# Substitutions in a minibinder against 3-hydroxylacyl-ACP dehydratase

A tryptophan at the end of an exposed strand marks this site on 3-hydroxylacyl-ACP dehydratase from Pseudomonadota. Nearby lie a helix with a largely nonpolar face and the loop that follows it. All structures and effects on binding described here are a model's estimates, and none has been measured.

Target sequence: MCLLDMVELWSKSEIVCRTSSHRFPDNPLRANGALGIGNGIEYAAQAMAVHGALLADQDETPAVGYLTSVRDVHWQRTRLDDISSDLTIRAERISGNNINILYNFAVLAEGATLLTGRASVMLNTENL

Starting minibinder, 79 residues: QIPLPPPNSKVAVRLIEVDESAPDKDARIEEAKRRALESARSRAERYDYEVVNDPVVRYQSPDDSGIRPVVVFVLLRER

A model of the two together, with the target as the first chain:
Amino acid sequence: MCLLDMVELWSKSEIVCRTSSHRFPDNPLRANGALGIGNGIEYAAQAMAVHGALLADQDETPAVGYLTSVRDVHWQRTRLDDISSDLTIRAERISGNNINILYNFAVLAEGATLLTGRASVMLNTENL
Amino acid sequence: QIPLPPPNSKVAVRLIEVDESAPDKDARIEEAKRRALESARSRAERYDYEVVNDPVVRYQSPDDSGIRPVVVFVLLRER
């Protein structure tokens, strides 16, 4: 399922996305009628995937990435579905090489941080 | 060949996963294009942007299970 609507800006090191899908009653990530804050990690993962697709050279096939670890996760809310404004998803590359990339990520609404963490992404170059 | 969106651009996006063997693969990609265009047009109505009506489809390599991520982009341009 596509969770993201827009890329608001992106660069070599950063992507900022926007979405309203957290409000959709038929969002498949809902459990017991609620979209839990932990699902913000899936939003961040999709932002990182989109970032990789934008960064790859036009004549190259982007390598598929795997989220291999998530660390230092902090949150300020327990659920996302009751937020009436759009979510902003920010992902920033901290370090990495052509195989392993470290991102800081954040999920925000109305200028307030809801969820932060760090994620490791491994690119699978074997299927290129 | 349609150019990729430039850095610092606003882009409507749809990320889907496609099984290359599925009979509805092409229909799912066309739906993603349609939805990305809808998002772009909705943003352009509210703000002073132009929609570049030329969706870019970016296929990624398949994962270990043979599922291929596909990202659809629709560029918005400031007037």

Initially, the binder's N8, V11 and V13 pair through their backbones with target W10, V7 and D5, respectively. Binder V71 and F73 cover the target helix, while binder R58 reaches the helix's end and the following loop. Each step makes substitutions in the binder and is compared with the template, the best design so far.

## R14N + P62V + F73H

R14N + P62V + F73H gives a much poorer predicted binder, in a different pose. N14 lacks the arginine's salt bridge to target D5, and V62 makes no persistent contact. Where F73 covered target V50, A53 and L54, the more polar histidine only grazes target T68. Any of these losses could contribute.

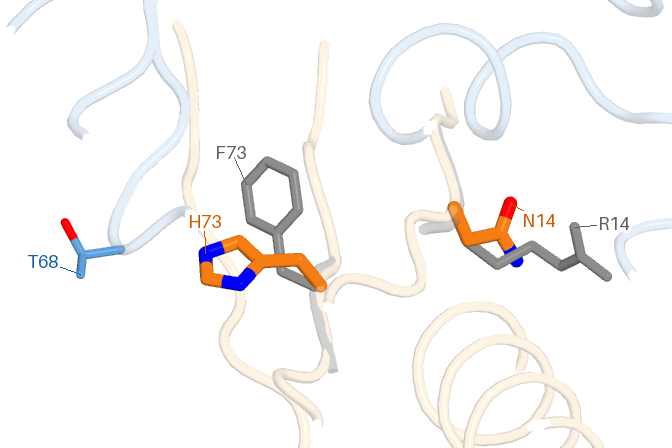
F73H and R14N near target T68, with the old binder laid onto the new pose; old side chains are gray, new ones orange and target residues blue. Dashes in these pictures mark polar contacts in a single prediction; some don't hold up in repeat predictions, and the text doesn't count them.

## V11F + L15M

With V11F + L15M, the design is a much poorer predicted binder, and its placement is uncertain. In the template, V11 pairs with target V7 and L15 rests against target Q46. A bulky ring at position 11 might disturb strand pairing, although the methionine's effect cannot be separated.

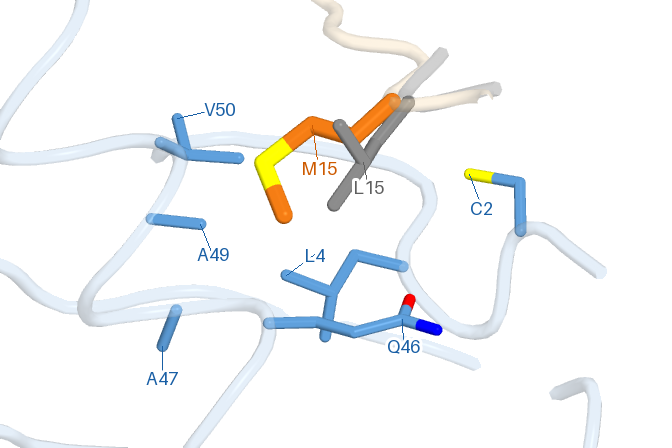
L15M overlaid on the template's pose, near target Q46, A49 and V50.

## P5S + L15V

P5S + L15V also yields a far poorer predicted binder, with no dependable pose. Serine gives up the rigid ring that lay against target L54, and valine has less reach than leucine toward target Q46. Both could weaken packing.

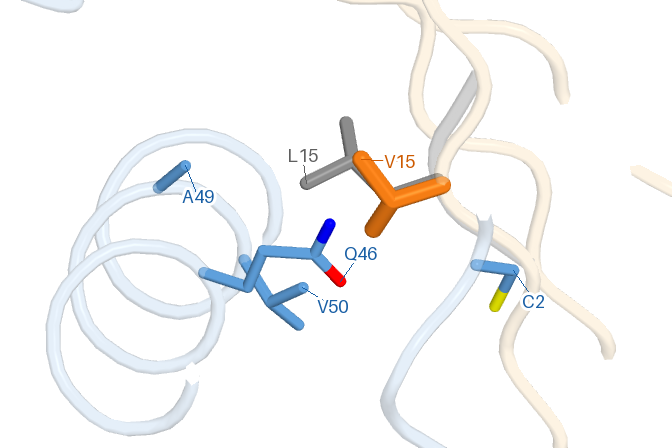
L15V with target C2, Q46, A49 and V50.

## Q1M + V11I

The Q1M + V11I variant is a poorer predicted binder. Binder M1 still lies against target Q58, while I11 keeps the strand pairing and adds packing with target V7 and L54. However, hydrogen bonds from binder I2 to target Q58 and binder S61 to target V64 disappear, perhaps outweighing that gain.

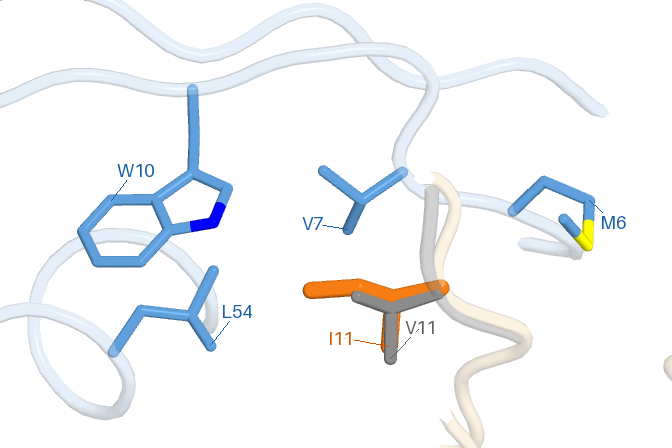
V11I among target M6, V7, W10 and L54.

## S39R + R58K + F73Y

A much poorer predicted binder results from S39R + R58K + F73Y, and no reliable pose emerges. The template's R58 hydrogen-bonds to the backbone of target A53, A56, D57 and E60, a network that lysine's single amino group would struggle to reproduce. Y73 also adds a hydroxyl at a nonpolar patch, and R39 replaces a serine that only brushed target D5.

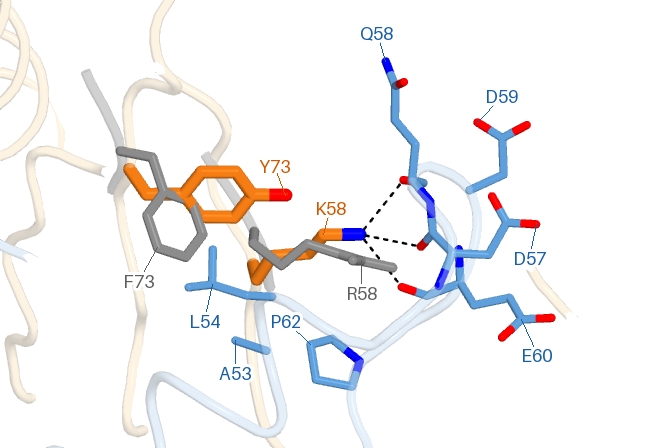
R58K and F73Y near target A53, L54, D57 and E60.

## R58F + F73R

R58F + F73R makes a far poorer predicted binder that cannot be placed with confidence. The exchange plausibly mismatches both sites: phenylalanine offers no side-chain donors to the target's backbone carbonyls, and arginine brings charge to the position that covered target V50 and L54.

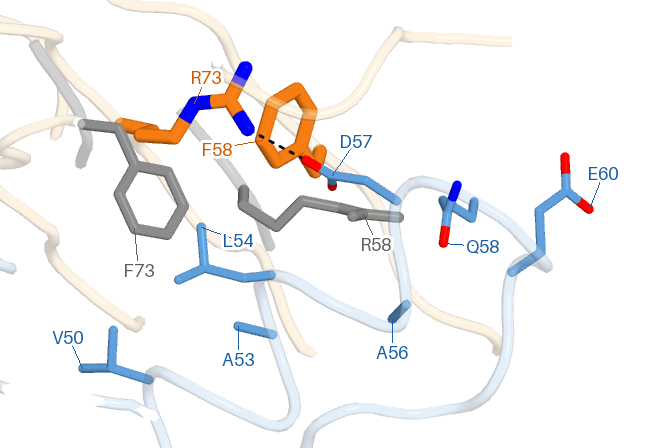
R58F and F73R with target V50, A53, L54, D57 and E60.

## P5V + N8F + R58M

After P5V + N8F + R58M, the design is a much poorer predicted binder with an unresolved pose. Methionine approaches arginine in length but cannot replace its hydrogen bonds. The other substitutions alter the loop that meets target L54 and W10, so the cause may be shared.

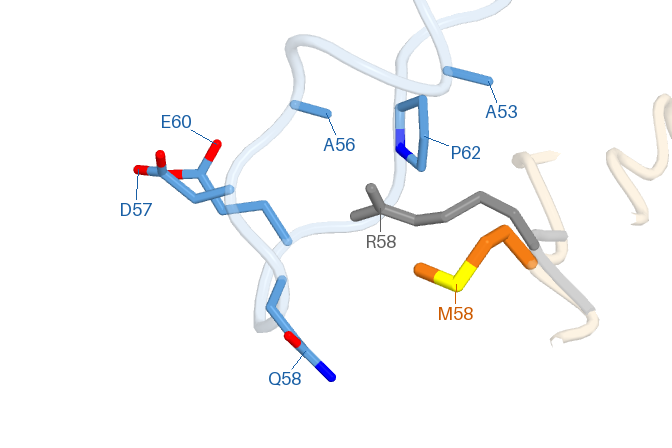
R58M superposed on the template's pose, beside target A53, A56, D57 and E60.

## V13I + L15I + R58Y

V13I + L15I + R58Y is likewise a far poorer predicted binder, without a trustworthy pose. Binder V13 already fits among target L4, M6, V7 and V50, where an extra carbon may crowd it. Isoleucine reshapes the side chain facing target Q46, and tyrosine's hydroxyl is an unlikely match for arginine's spread of donors.

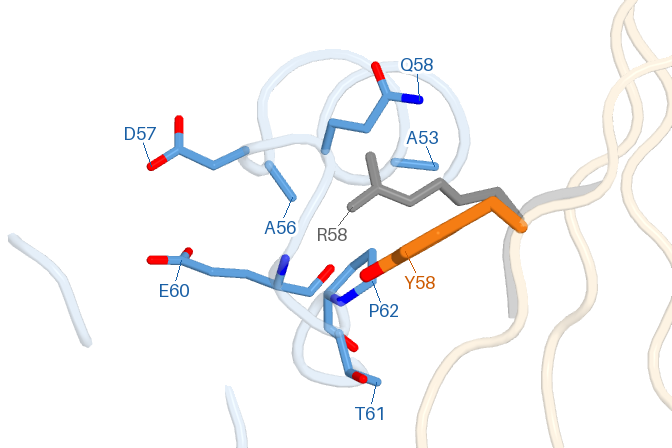
R58Y laid onto the template's pose, near target A53, D57, E60 and P62.

## S9N + A12L

Combining S9N + A12L produces a much poorer predicted binder whose position is unclear. Binder S9 only skims target residues V7 to W10, and binder A12 skims target D5 and M6. These faint contacts do not explain the result, though small residues may let the chains approach closely.

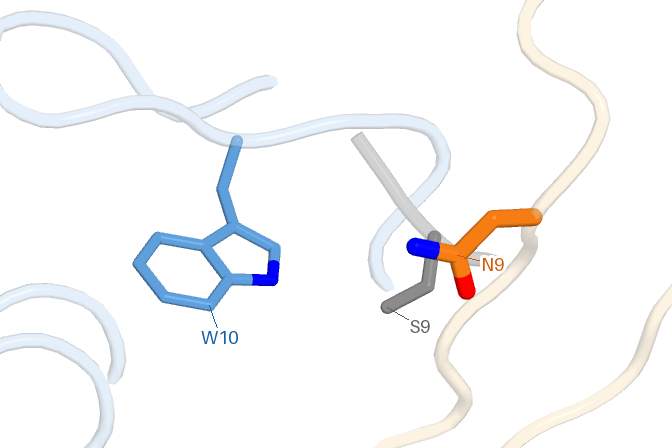
S9N beside target W10, overlaid on the template's pose.

## P7E + L15Y + Q60A

P7E + L15Y + Q60A gives a better predicted binder and becomes the template. Binder E7 retains contact with target W10, reaches S11 and hydrogen-bonds to the backbone of K12. The Y15 ring extends the leucine's contact from target Q46 to A49 and V50, while A60 touches target V64 as well as P62. Broader coverage may offset lost hydrogen bonds to target V64 and N127, but no substitution can be credited alone.

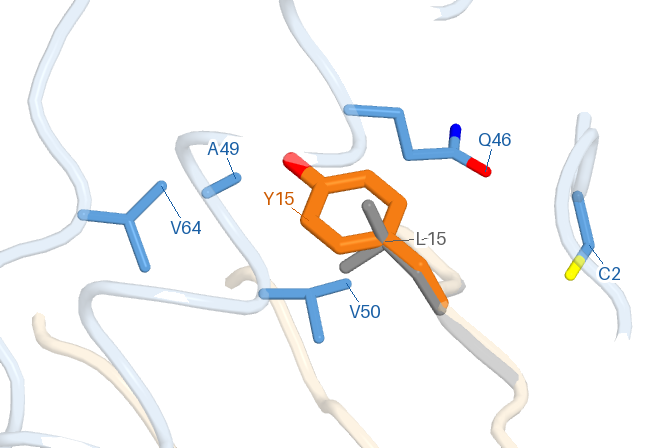
L15Y with target C2, Q46, A49, V50 and V64.

## N8G

N8G alone makes a better predicted binder and is carried forward. Glycine keeps the asparagine's backbone hydrogen bond with target W10, while binder V11 and A60 lose some packing. The contacts therefore do not account for the gain. Glycine's conformational freedom may let the loop form this bond with less strain.

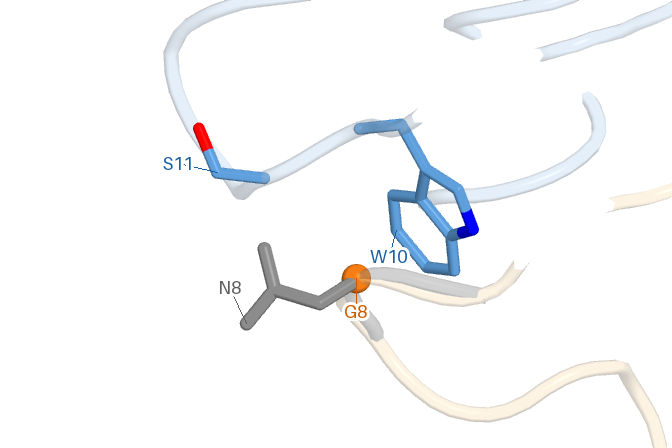
N8G next to target W10 and S11.

## G8V + R43E + S61D

The G8V + R43E + S61D design is a much poorer predicted binder, and its pose shifts. Binder V8 loses the bond to target W10. E43 forms a salt bridge with target R18 but now faces the like charge of target E8. D61 gives up backbone pairing with target P62 and bonds to Y66, while the binder's N-terminal segment loses its hydrogen bonds to target Q58.

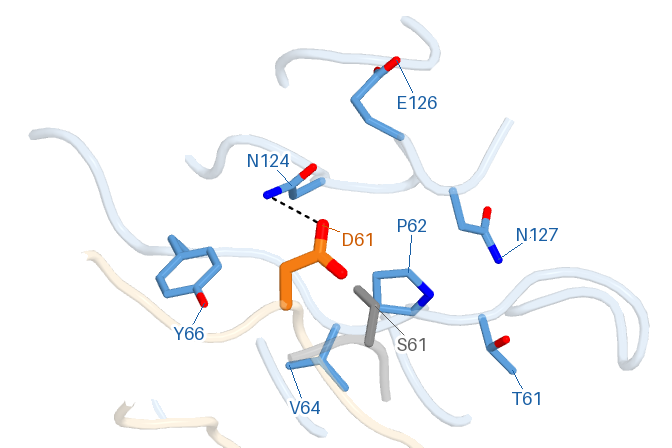
S61D near target P62, V64, Y66 and N124.

## P6Q + A60Q

P6Q + A60Q leaves a far poorer predicted binder. Both positions keep their contacts, binder Q6 with target W10 and binder Q60 with target P62. Elsewhere, binder L4 and E7 lose hydrogen bonds to target Q58 and K12, respectively. Removing the proline may loosen this loop, although restoring glutamine at position 60 could also matter.

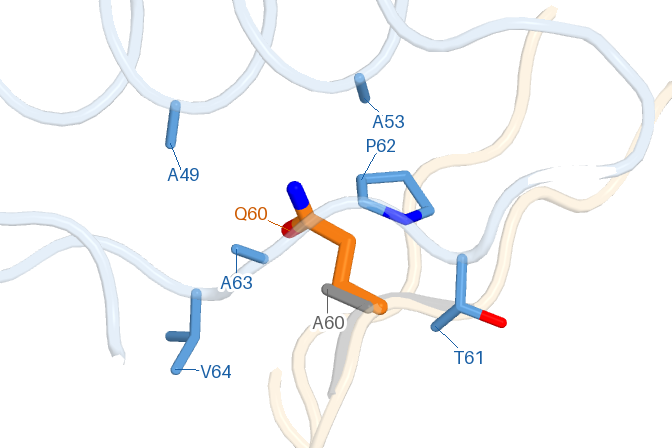
A60Q with target A53, P62 and V64.

## P3Q + R58H + D64H

With P3Q + R58H + D64H comes another much poorer predicted binder. H58 lies against target A53 and P62 but makes none of the arginine's hydrogen bonds. Binder Q3 and H64 replace marginal contacts with no lasting ones, and binder I2 and L4 lose their bonds to target Q58. The arginine may help hold the target's loop in place for them.

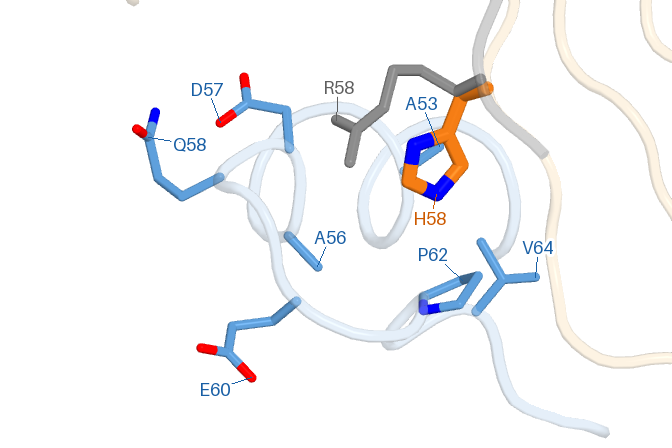
R58H among target A53, D57, Q58, E60 and P62.

## I2A + F73W

I2A + F73W is a far poorer predicted binder. Although tryptophan is aromatic, W73 fails to maintain the phenylalanine's contact with target V50, A53 and L54, suggesting that shape matters here. Binder A2 also loses the backbone hydrogen bond to target Q58.

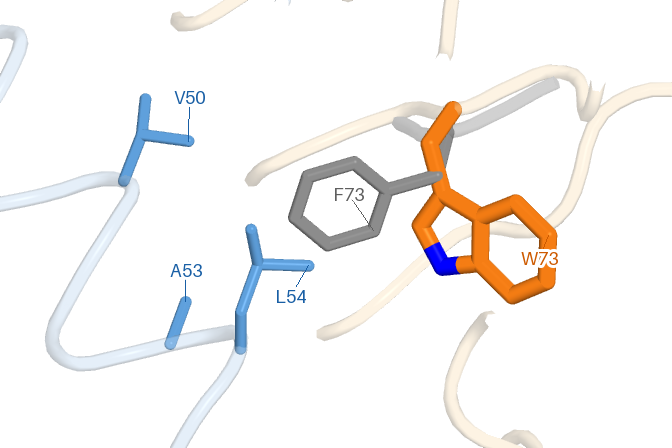
F73W with target V50, A53 and L54.

## S39Y + S61Y

S39Y + S61Y yields a better predicted binder, which becomes the template. Binder Y39 lies against target D5 and M6, where serine scarcely reached. Binder Y61 preserves backbone pairing with target P62 and spreads over T61, A63, N124, T125 and E126. Tyrosine may suit both places because its broad ring and hydroxyl tolerate partly polar surfaces.

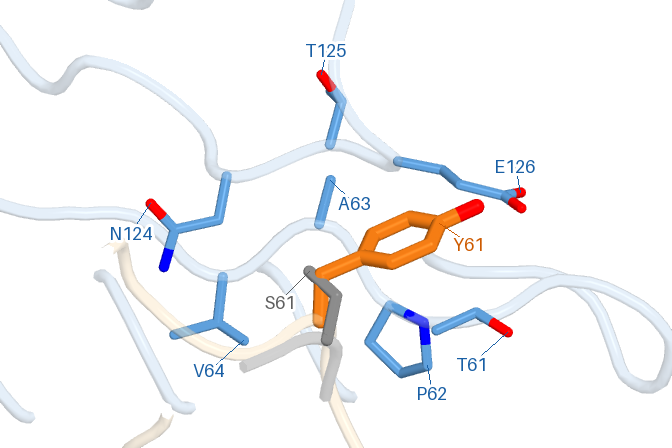
S61Y near target T61, P62, A63 and N124 to E126.

## R43N + A60I + Y61G

R43N + A60I + Y61G is about as good a predicted binder as the template, which is retained. N43 trades the salt bridge to target E8 for a hydrogen bond to R18, removing a nearby like charge. I60 adds contact with target A53, while G61 loses the ring's packing but still pairs with target P62. Either gains balance losses or the tyrosine contributes little.

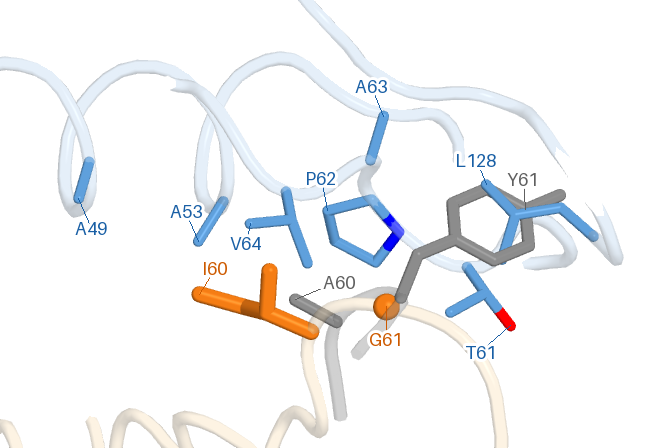
Y61G and A60I with target A53, P62, A63 and V64.

## E7M + G8F + R58V

E7M + G8F + R58V gives a much poorer predicted binder, with no credible pose. Methionine cannot supply the glutamate's hydrogen bond to target K12, and phenylalanine restricts the loop beside target W10. Valine lacks both the reach and the donors of binder R58.

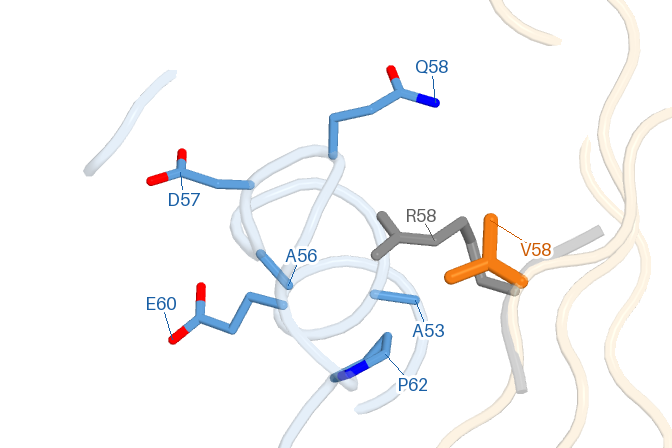
R58V overlaid on the template's pose, near target A53, A56, D57 and E60.

## The resulting design and what the target favors

The best design carries P7E + N8G + L15Y + S39Y + Q60A + S61Y. It is a far better predicted binder than the starting design, with a confidently modelled interface.

Final sequence: QIPLPPEGSKVAVRYIEVDESAPDKDARIEEAKRRALEYARSRAERYDYEVVNDPVVRYAYPDDSGIRPVVVFVLLRER

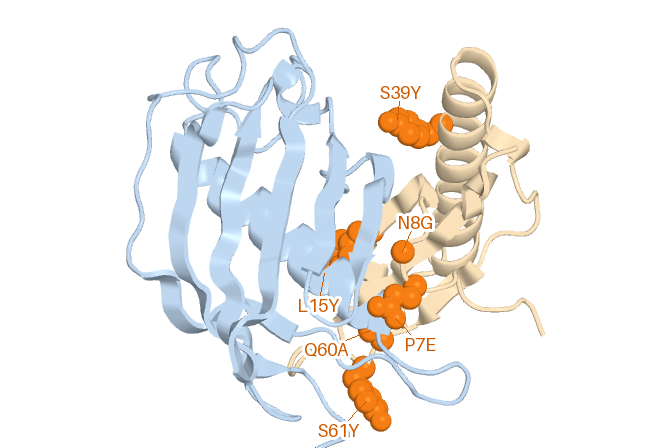
The final complex, with the target pale blue, the binder pale orange and side chains that differ from the start as orange spheres.

The predictions favor backbone pairing from binder positions 8, 11 and 13 to target W10, V7 and D5. Glycine at position 8 is the only substitution supported in isolation. Valines at 11 and 13, small residues at 9 and 12, and prolines at 5 and 6 appear worth keeping.

Against the target helix, the favored binder residues are phenylalanine at 73, valine at 71 and tyrosine at 15. Arginine at 58 suits the backbone carbonyls at the helix's end. Every variant replacing R58 or F73 is a much poorer predicted binder, though each also carries other substitutions.

The periphery seems more tolerant, accommodating glutamate at 7, tyrosine at 39, a nonpolar residue at 60 and tyrosine or glycine at 61. The predictions argue against bulk at position 8, polar or larger replacements for F73, and changes that cost the backbone bonds of binder I2 and L4 to target Q58 or of position 61 to target P62.